The target was catechol 2,3-dioxygenase, a bacterial enzyme that opens the aromatic ring of catechol. The site combined a helical patch with neighbouring strands and loops.

Target sequence: MSANVRYIVANVDDAIAFYSRTLGFNVDMHPAPGFAALSKGDLKLYLNQPGAGGAGQTMPDGAVPSPGGWNRIQLQVDDLERMVAKLKRENASFRNDIVQGQGGKQILLQDPSGNLIELFEPAR

Starting antibody Fv: VH: EVQLVQSGAEVKKPGASVKVSCKASGYNILFWAIHWVRQAPGQGLEWIGGISPFFGTAIYRRKFQGRVTMTADTSTSTVYMELSSLRSEDTAVYYCARDNIWYLLYWGQGTLVTVSS VL: DVQVTQSPSSLSASVGDRVTITCRSSQSLRLDLNYYSLSWYLHKPGKAPQLLIYEASNRASGVPDRFSGSGSGTDFTLTISSLQPEDFATYYCMQELKGLYTFGQGTKVEIK

Co-folded model of the target and the binder:
């Protein structure tokens, strides 16, 4: 059994620009405007707009899949301060400041739809 | 190497239909959309529409809705464009091209369709 | 529908001249992080169109340095810094918006 991650995004083209250009993801599939499949290393990230395909369908109770929430992918980085400084110069949006813990340092980056990406530098 | 190879030239009478093929190689056609673009004599390039072989769905320029149908046969890695109710102004070179995220990088060689009485 | 207007429709220039072609879209083409879904193509008779510039300013692989793209919002420019004999062709901009593609009407560049 394999696992992939799916993010609901407001606009797939905007998300492709962010993930591919800012975070270095490859675009593996973009067969239609409302869906893309991206990868970085072993991570597979599927992007769907609300209403697109099965993943974008309205729930039986009327709720529409939407971006957000606290669950996130984690990208391991070698030098968090340097990465954050670079991203700030590119006007990337962050939910917090760098947090130091026993396992290392982290910060929450936001994609264009407000989904979270955790940037993590492990302790040495 | 990505290649798109189109069917040969066609001569048709007004009111007929034409079906042009575009065979893709060097990549999996399920991963990327294919678009059709034409150029009539003395005119510029004109986008007709695009097909997603993965979803089996197409988007057409409004001008062509009702006269164009795009289909895909994934077993032969081939997409098709059929244009019906042909008129003399449909005389053009028809190109297929692969979508590469907001631009068309790989193009077929073109297919001349001539509509004359 | 989005309208894309190129200027000029044609021009004549000498080898070595700087050539500028403009493209205006009726709607903003801005994507997040200042990406623009506008591209430039070269088309010669009897050949398939060739991509020159993607995302407004990025040269496609193998395209000479003399070709550059710039612009933002609704106004975009293709510049050929020093025209060469092989640059005789018709040039098109193309924009994408919500899965729909629109070409400009083209600019024919003739070498004196």
């Amino acid at each position: 059994m394999s696992a992939n991650v799916r993010y609901i995004v407001a606009n797939v083209d905007d998300a492709i620009a962010f993930y591919s250009r800012t975070l270095g993801f490859n675009v593996d599939m973009h067969p239609a405007p409302g869906f893309a499949a991206l990868s970085k290393g072993d991570l597979k990230l599927y992007l769907n707009q609300p209403g697109a395909g099965g993943a974008g369908q309205t729930m039986p109770d009327g709720a529409v899949p939407s971006p957000g929430g606290w669950n996130r992918i984690q990208l391991q980085v070698d030098d968090l301060e340097r990465m954050v400084a670079k991203l700030k110069r590119e006007n990337a949006s962050f939910r917090n400041d760098i947090v130091q813990g026993q396992g290392g340092k982290q910060i929450l980056l936001q994609d264009p739809s407000g989904n979270l990406i955790e940037l993590f530098e492990p302790a040495r | 190497e990505v290649q798109l190879v189109q069917s040969g030239a066609e001569v048709k009478k007004p009111g007929a239909s034409v079906k042009v093929s575009c065979k893709a190689s060097g990549y999996n056609i399920l991963f990327w959309a294919i678009h059709w673009v034409r150029q009539a004599p003395g005119q510029g390039l004109e986008w007709i529409g695009g097909i997603s072989p993965f979803f089996g769905t197409a988007i057409y320029r409004r001008k062509f809705q009702g006269r164009v149908t795009m289909t895909a046969d994934t077993s032969t890695s081939t997409v098709y464009m059929e244009l019906s109710s042909l008129r003399s102004e449909d005389t053009a070179v028809y190109y297929c091209a692969r979508d590469n995220i907001w631009y068309l990088l790989y193009w077929g060689q073109g297919t001349l369709v001539t509509v004359s009485s | 529908d989005v309208q894309v207007t190129q200027s000029p429709s044609s021009l004549s220039a000498s080898v070595g001249d700087r050539v500028t072609i403009t493209c205006r879209s009726s709607q903003s083409l801005r994507l997040d992080l200042n990406y623009y879904s506008l591209s430039w193509y070269l088309h010669k008779p009897g050949k398939a169109p060739q991509l020159l510039i993607y995302e407004a300013s990025n040269r496609a692989s193998g395209v000479p340095d003399r070709f550059s793209g710039s612009g933002s919002g609704t106004d975009f420019t293709l510049t050929i810094s020093s025209l060469q004999p092989e640059d005789f062709a018709t040039y098109y901009c193309m924009q994408e918006l919500k899965g729909l593609y629109t070409f400009g009407q083209g600019t024919k560049v003739e070498i004196k």

All structures and binding effects described here were predicted, and none was measured. Binder residues carry H: or L: for the heavy or light chain and are numbered sequentially along each, while unprefixed residues belong to the target. At the start, the heavy chain covered the stretch from Val27 to Phe35 and reached Asp13 and Ile16, and the light chain faced Asp14, Ala17, Phe18 and Arg21. Each step was built on and compared with the reference, the best design so far.

The first step changed H:Phe31 to Leu and H:Phe54 to Asn. Both rings had rested on Met29; H:Phe54 also touched Pro31, and H:Phe31 made a backbone-to-backbone hydrogen bond with His30. Predicted affinity fell sharply, and the variant could not be placed reliably on the target. Methionine and proline offer nonpolar surfaces that a small amide probably covers poorly, although the two substitutions were not tested apart.

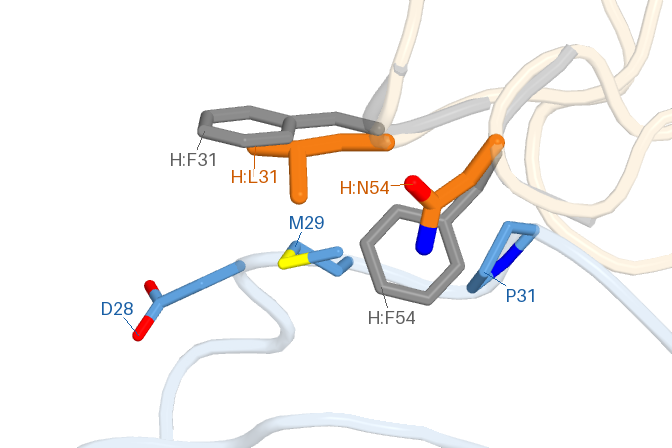
H:Phe31 to Leu and H:Phe54 to Asn, overlaid on the reference pose near Met29 and Pro31, with old side chains gray, new ones orange and target residues blue. Here and below, any dashes link polar atoms that lie close in one sampled model; the description keeps to bonds found in a majority of the models.

Next came H:Ile101 to Glu and L:Gly99 to Lys. The isoleucine had packed against Val27, while the glycine only grazed Pro33. This variant scored far below the reference and had no dependable binding geometry. Both substitutions brought charge to nonpolar contacts, where the cost of shedding water would probably go unrepaid.

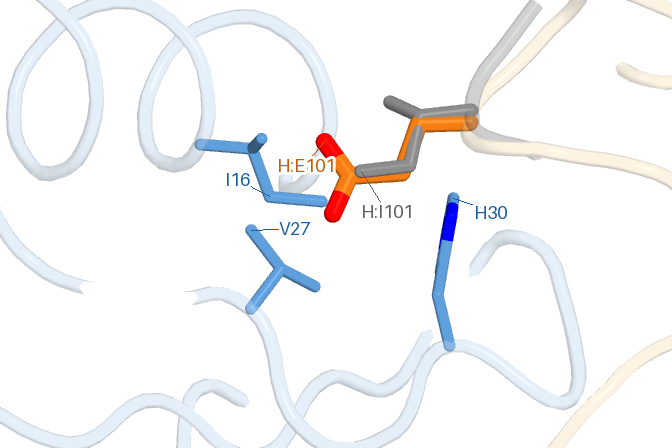
H:Ile101 to Glu, overlaid on the reference pose with Ile16, Val27 and His30.

The third step paired H:Phe31 to Asn, at the Met29 contact, with H:Ser52 to Val. The serine had hydrogen-bonded to the backbone of Pro31. The design ranked far lower, and its placement was uncertain. Valine has no hydroxyl to continue that bond, a plausible cause, though asparagine beside Met29 may also have contributed.

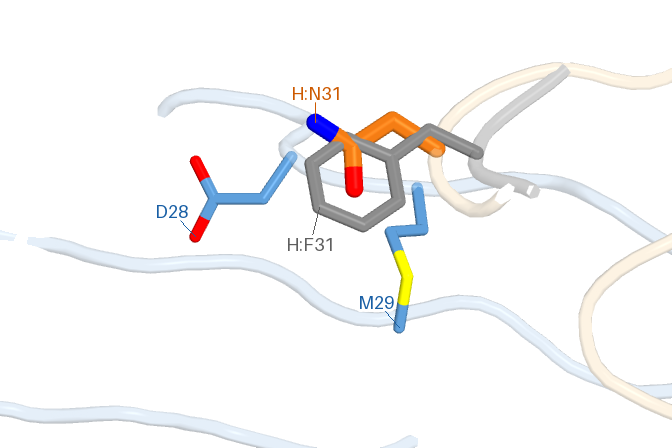
H:Phe31 to Asn beside Asp28 and Met29.

In the fourth step, H:Ser52 to Met accompanied H:Phe55 to Leu. The serine had held the Pro31 backbone, and the ring had lain against Ala32 and Phe35. Predicted affinity decreased steeply, with no convincing complex to inspect. Losing the hydroxyl and an aromatic contact together probably loosened the hold of CDR-H2 on the target loop.

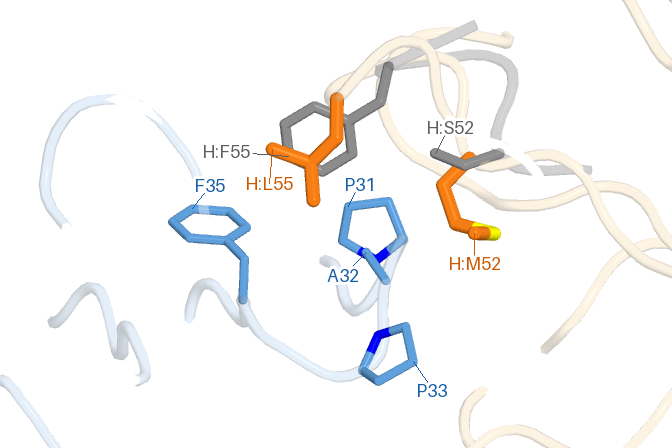
H:Phe55 to Leu and H:Ser52 to Met with Pro31, Ala32, Pro33 and Phe35.

The fifth step tried H:Phe31 to Thr and L:Tyr35 to Ser, replacing one ring on Met29 and another on Ala17 and Arg21. The modelled interface deteriorated severely, leaving the new contacts unknown. Serine may have been too small and polar to cover the helix, but its effect could not be separated from that of threonine.

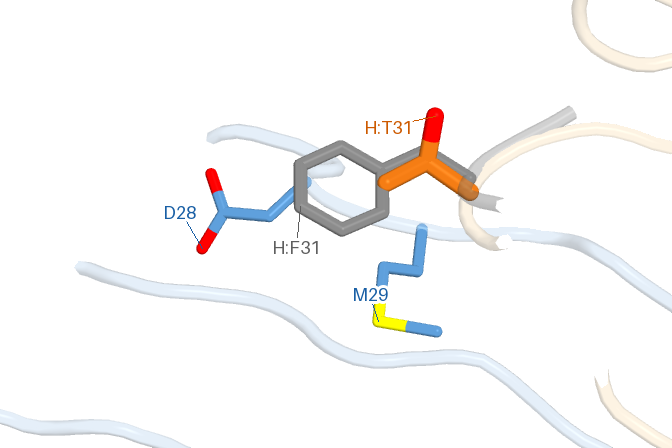
H:Phe31 to Thr beside Asp28 and Met29.

H:Phe31 to Ile and H:Phe55 to Val followed, at the contacts with Met29 and with Ala32 and Phe35, respectively. The pair scored far below the reference and gave no trustworthy pose. Both replacements were hydrophobic, suggesting that shape mattered too: valine may have been too short to reach Phe35.

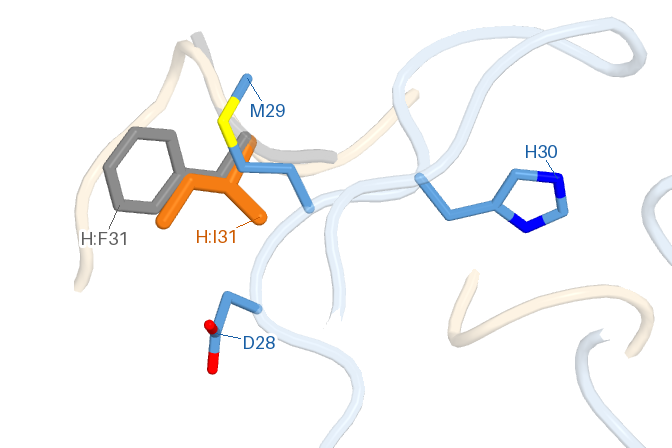
H:Phe31 to Ile, overlaid on the reference pose with Asp28, Met29 and His30.

The seventh step changed H:Phe31 to Lys and L:Tyr35 to Val, again replacing the ring on Met29 and the ring on Ala17 and Arg21. Predicted affinity rose, and this variant became the reference. Lysine kept the Met29 contact and the backbone bond to His30, while valine still touched both helix residues, so neither site required a ring. Lysine can pack through its methylene groups, and its charge may have suited nearby Asp28, although no salt bridge was seen. The unchanged contacts left the gain unexplained.

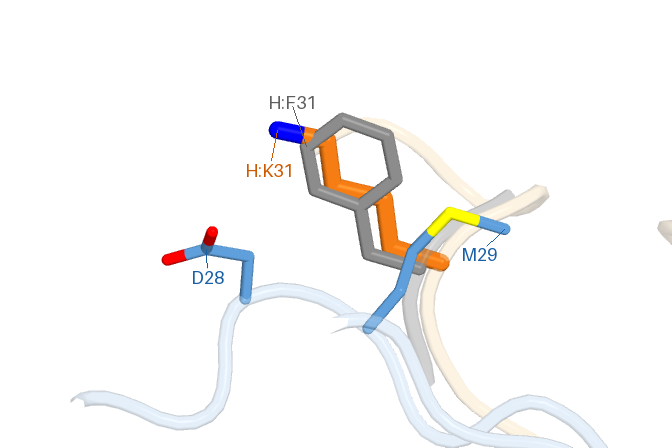
H:Phe31 to Lys beside Asp28 and Met29.

The eighth step introduced H:Phe55 to Tyr, where the ring met Ala32 and Phe35, and L:Gly99 to Ser, at the fringe of Pro33. The result ranked far lower, with no reliable docking. The tyrosine hydroxyl may have lacked room or a partner in that nonpolar spot, or serine may have disturbed CDR-L3.

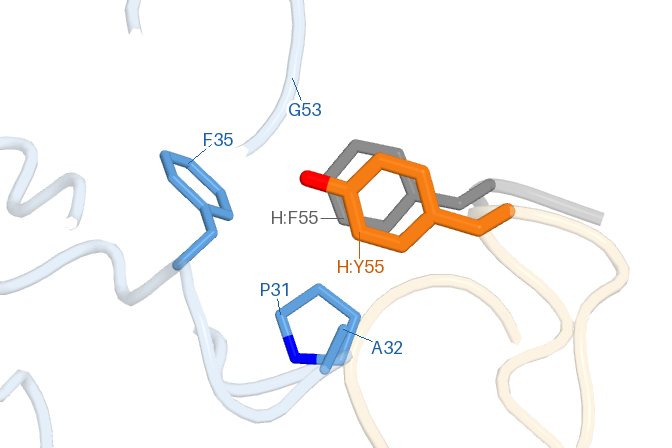
H:Phe55 to Tyr among Pro31, Ala32, Phe35 and Gly53.

Three substitutions made up the ninth step: L:Asp32 to Asn, L:Leu33 to Asn and L:Glu96 to Thr. The aspartate had touched Asp14 and Pro112, with a backbone hydrogen bond to Asp14; the leucine had rested on Phe18; and the glutamate had sat close to Asp13. The modelled interface improved, and all three were carried forward. L:Asn32 kept the earlier contacts and added Phe18, L:Asn33 hydrogen-bonded to Thr22, and L:Thr96 made no persistent contact. Removing two negative charges opposite an acidic patch probably eased repulsion, though the new hydrogen bond could also have helped.

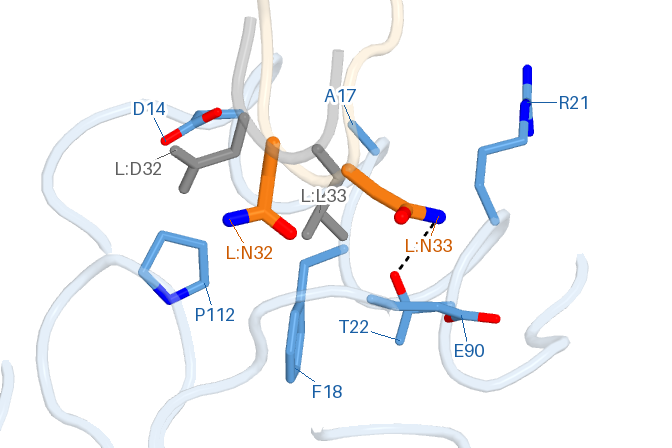
L:Asp32 to Asn and L:Leu33 to Asn with Asp14, Phe18, Thr22 and Pro112.

The tenth step combined H:Lys31 to Asp, L:Asn33 to Asp and L:Glu55 to Arg. The lysine had engaged Met29 and His30, the asparagine had bonded to Thr22, and the glutamate had formed a salt bridge with Arg21. Predicted affinity fell a long way, and no credible pose emerged. Arginine facing Arg21 would replace attraction with repulsion, and an aspartate near Asp28 may have added a second mismatch.

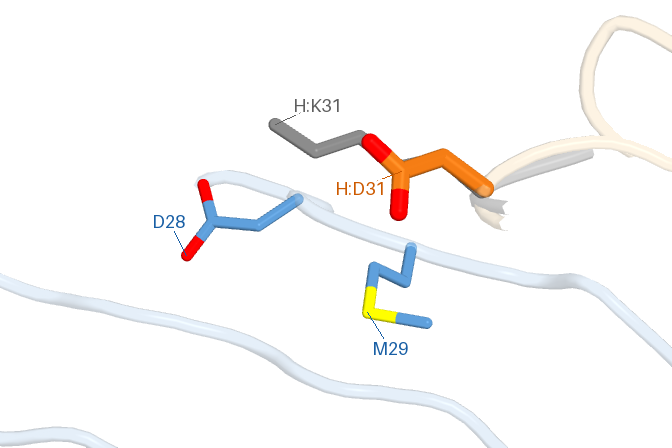
H:Lys31 to Asp, overlaid on the reference pose with Asp28 and Met29.

Then came H:Lys31 to His, L:Leu31 to Arg and L:Glu55 to Asp, at positions that had contacted Met29 and His30, Asp13, and Arg21, respectively. The variant scored far below the reference, and its contacts could not be established. Aspartate preserves the charge of glutamate but is one methylene shorter, so it may have fallen short of Arg21. Either accompanying substitution could also have upset the packing.

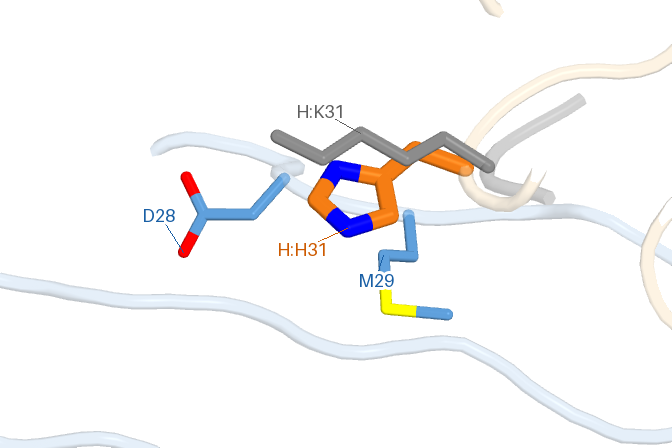
H:Lys31 to His beside Asp28 and Met29.

The twelfth step changed H:Ser52 to Phe and L:Asn32 to Arg. The serine had bonded to Pro31, and the asparagine had touched Asp14, Phe18 and Pro112. Predicted affinity decreased greatly. The new ring lay against Pro31, Ala32 and Pro33 but could not supply the hydrogen bond. Arginine kept the backbone bond to Asp14 and the contacts with Phe18 and Pro112, yet no longer packed against Asp14. Broader contact with the loop apparently did not make up for these losses.

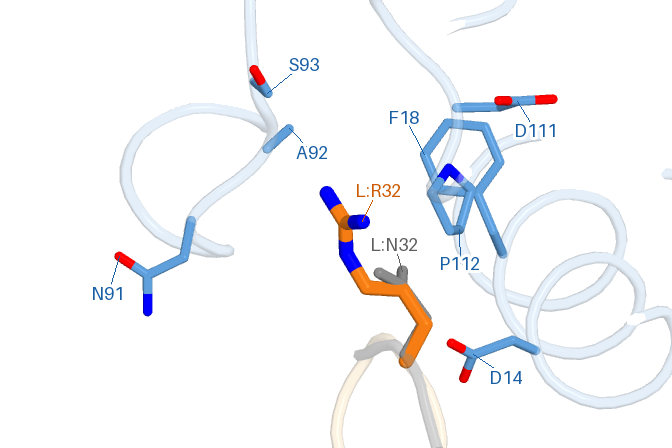
L:Asn32 to Arg with Asp14, Phe18, Asn91, Ala92 and Pro112.

In the thirteenth step, L:Asn32 to Tyr was joined by L:Gly99 to Leu. The asparagine had sat among Asp14, Phe18 and Pro112, and the glycine had scarcely reached Pro33. This design ranked higher and became the reference. Tyrosine preserved those contacts, including the backbone bond, and added Ala17. Leucine settled against Pro33, while H:Ile59 lost its own contact there. Fuller coverage of nonpolar surface at either site could account for the gain.

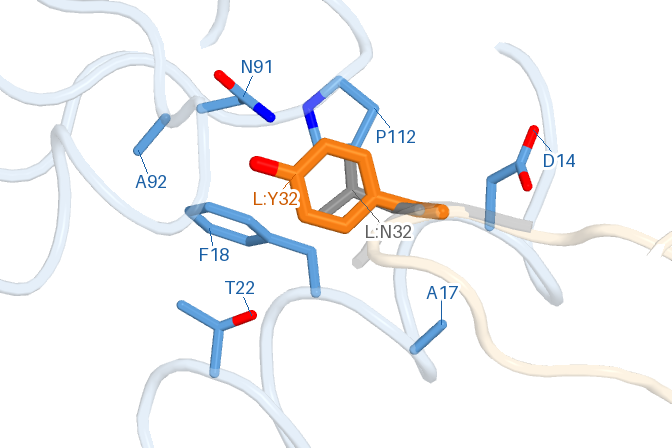
L:Asn32 to Tyr with Asp14, Ala17, Phe18 and Pro112.

The fourteenth step tried H:Ser52 to Leu, at the hydrogen bond to Pro31, and L:Leu31 to Asp, where leucine had leaned on Asp13. The modelled interface deteriorated badly, and the binding mode became uncertain. A carboxylate beside Asp13 was probably repelled, and leucine, like the other replacements for H:Ser52, brought more bulk and no hydroxyl.

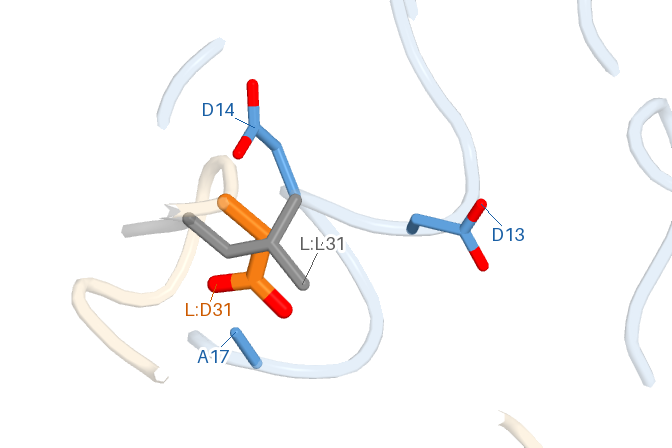
L:Leu31 to Asp, overlaid on the reference pose with Asp13, Asp14 and Ala17.

The fifteenth step comprised H:Leu30 to Ala, H:Phe54 to Leu and L:Tyr32 to Phe. H:Leu30 had only brushed Met29 and Pro31, H:Phe54 had packed against both, and the tyrosine had covered Asp14, Ala17, Phe18 and Pro112. The variant scored about level with the reference, which was retained. H:Ala30 remained peripheral, H:Leu54 touched only Pro31, and H:Phe55 lost Phe35. L:Phe32 kept the backbone bond but exchanged packing against Asp14 and Ala17 for Thr22, Asn91 and Ala92. Gains and losses may have cancelled.

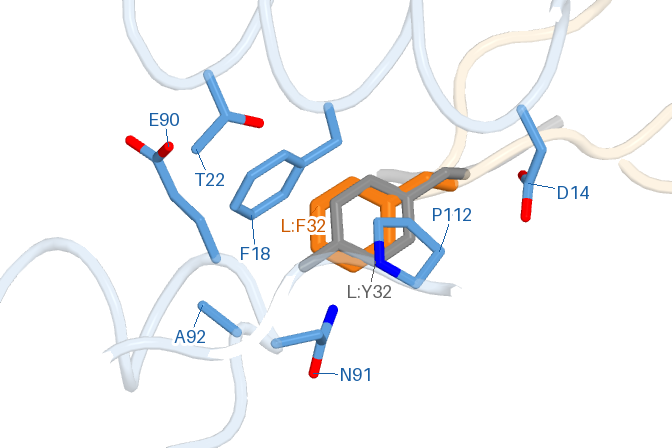
L:Tyr32 to Phe with Asp14, Phe18, Thr22, Asn91, Ala92 and Pro112.

H:Leu30 to Val was next paired with L:Glu55 to Tyr. The leucine had lain at the margin of Met29 and Pro31, and the glutamate had paired with Arg21. Predicted affinity decreased. Valine stayed marginal, while tyrosine rested against Arg21 without complementing its charge, making the lost salt bridge the likelier cause.

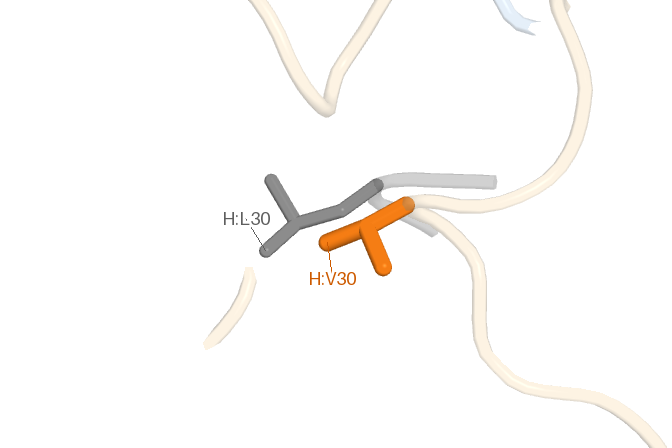
H:Leu30 to Val, with no target residue near enough to be drawn.

The seventeenth step changed H:Lys31 to Thr, at the contact with Met29 and His30, and L:Leu31 to Val, at the contact with Asp13. The design ranked lower. Both new residues kept their partners, but H:Trp32 lost Asp28 and Met29, and L:Tyr32 lost its backbone bond to Asp14. Threonine and valine branch close to the main chain and may have shifted these neighbours.

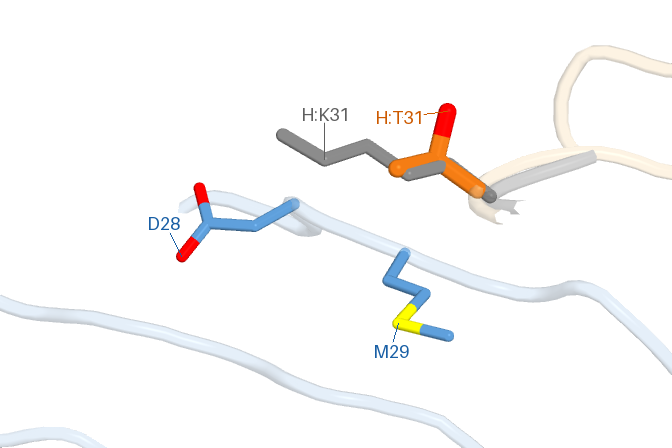
H:Lys31 to Thr beside Asp28 and Met29.

The best design overall came from the thirteenth step and scored far above the start. It differed from the start in carrying H:Lys31, L:Tyr32, L:Asn33, L:Val35, L:Thr96 and L:Leu99, and its interface was predicted with confidence.

Final sequences: VH: EVQLVQSGAEVKKPGASVKVSCKASGYNILKWAIHWVRQAPGQGLEWIGGISPFFGTAIYRRKFQGRVTMTADTSTSTVYMELSSLRSEDTAVYYCARDNIWYLLYWGQGTLVTVSS VL: DVQVTQSPSSLSASVGDRVTITCRSSQSLRLYNNVYSLSWYLHKPGKAPQLLIYEASNRASGVPDRFSGSGSGTDFTLTISSLQPEDFATYYCMQTLKLLYTFGQGTKVEIK

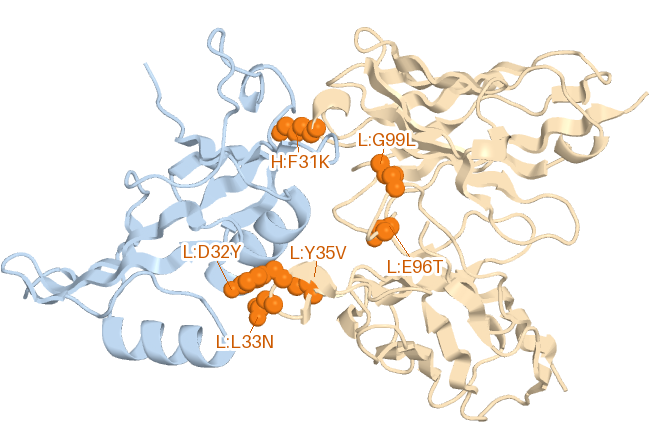
The whole final complex, with the target pale blue, the binder pale orange and side chains that differ from the start as orange spheres.

Along the target's strand and loop, the predictions favored nonpolar packing around a small hydrogen-bonding residue: H:Ser52 bonded to Pro31, with H:Phe54 on Met29 and Pro31, H:Phe55 on Ala32 and Phe35, H:Ile101 on Val27 and L:Leu99 on Pro33. Lysine suited position H:31, beside Met29. Two tryptophans, never varied, completed the heavy-chain surface, H:Trp32 spanning Val27 to His30 and H:Trp102 bonding to Asp13 while covering Ile16 and Ala17.

On the helical side, the predictions favored an aromatic ring at L:32 against Phe18 and Pro112, leucine at L:31, valine at L:35, a neutral residue at L:96 and glutamate at L:55 to pair with Arg21. They disfavored designs that enlarged H:Ser52, replaced H:Phe55, put charge against Val27, set acidic groups near Asp13, Asp14 or Asp28, or gave up the salt bridge. Because every step changed several residues, these preferences applied more securely to combinations than to any single substitution.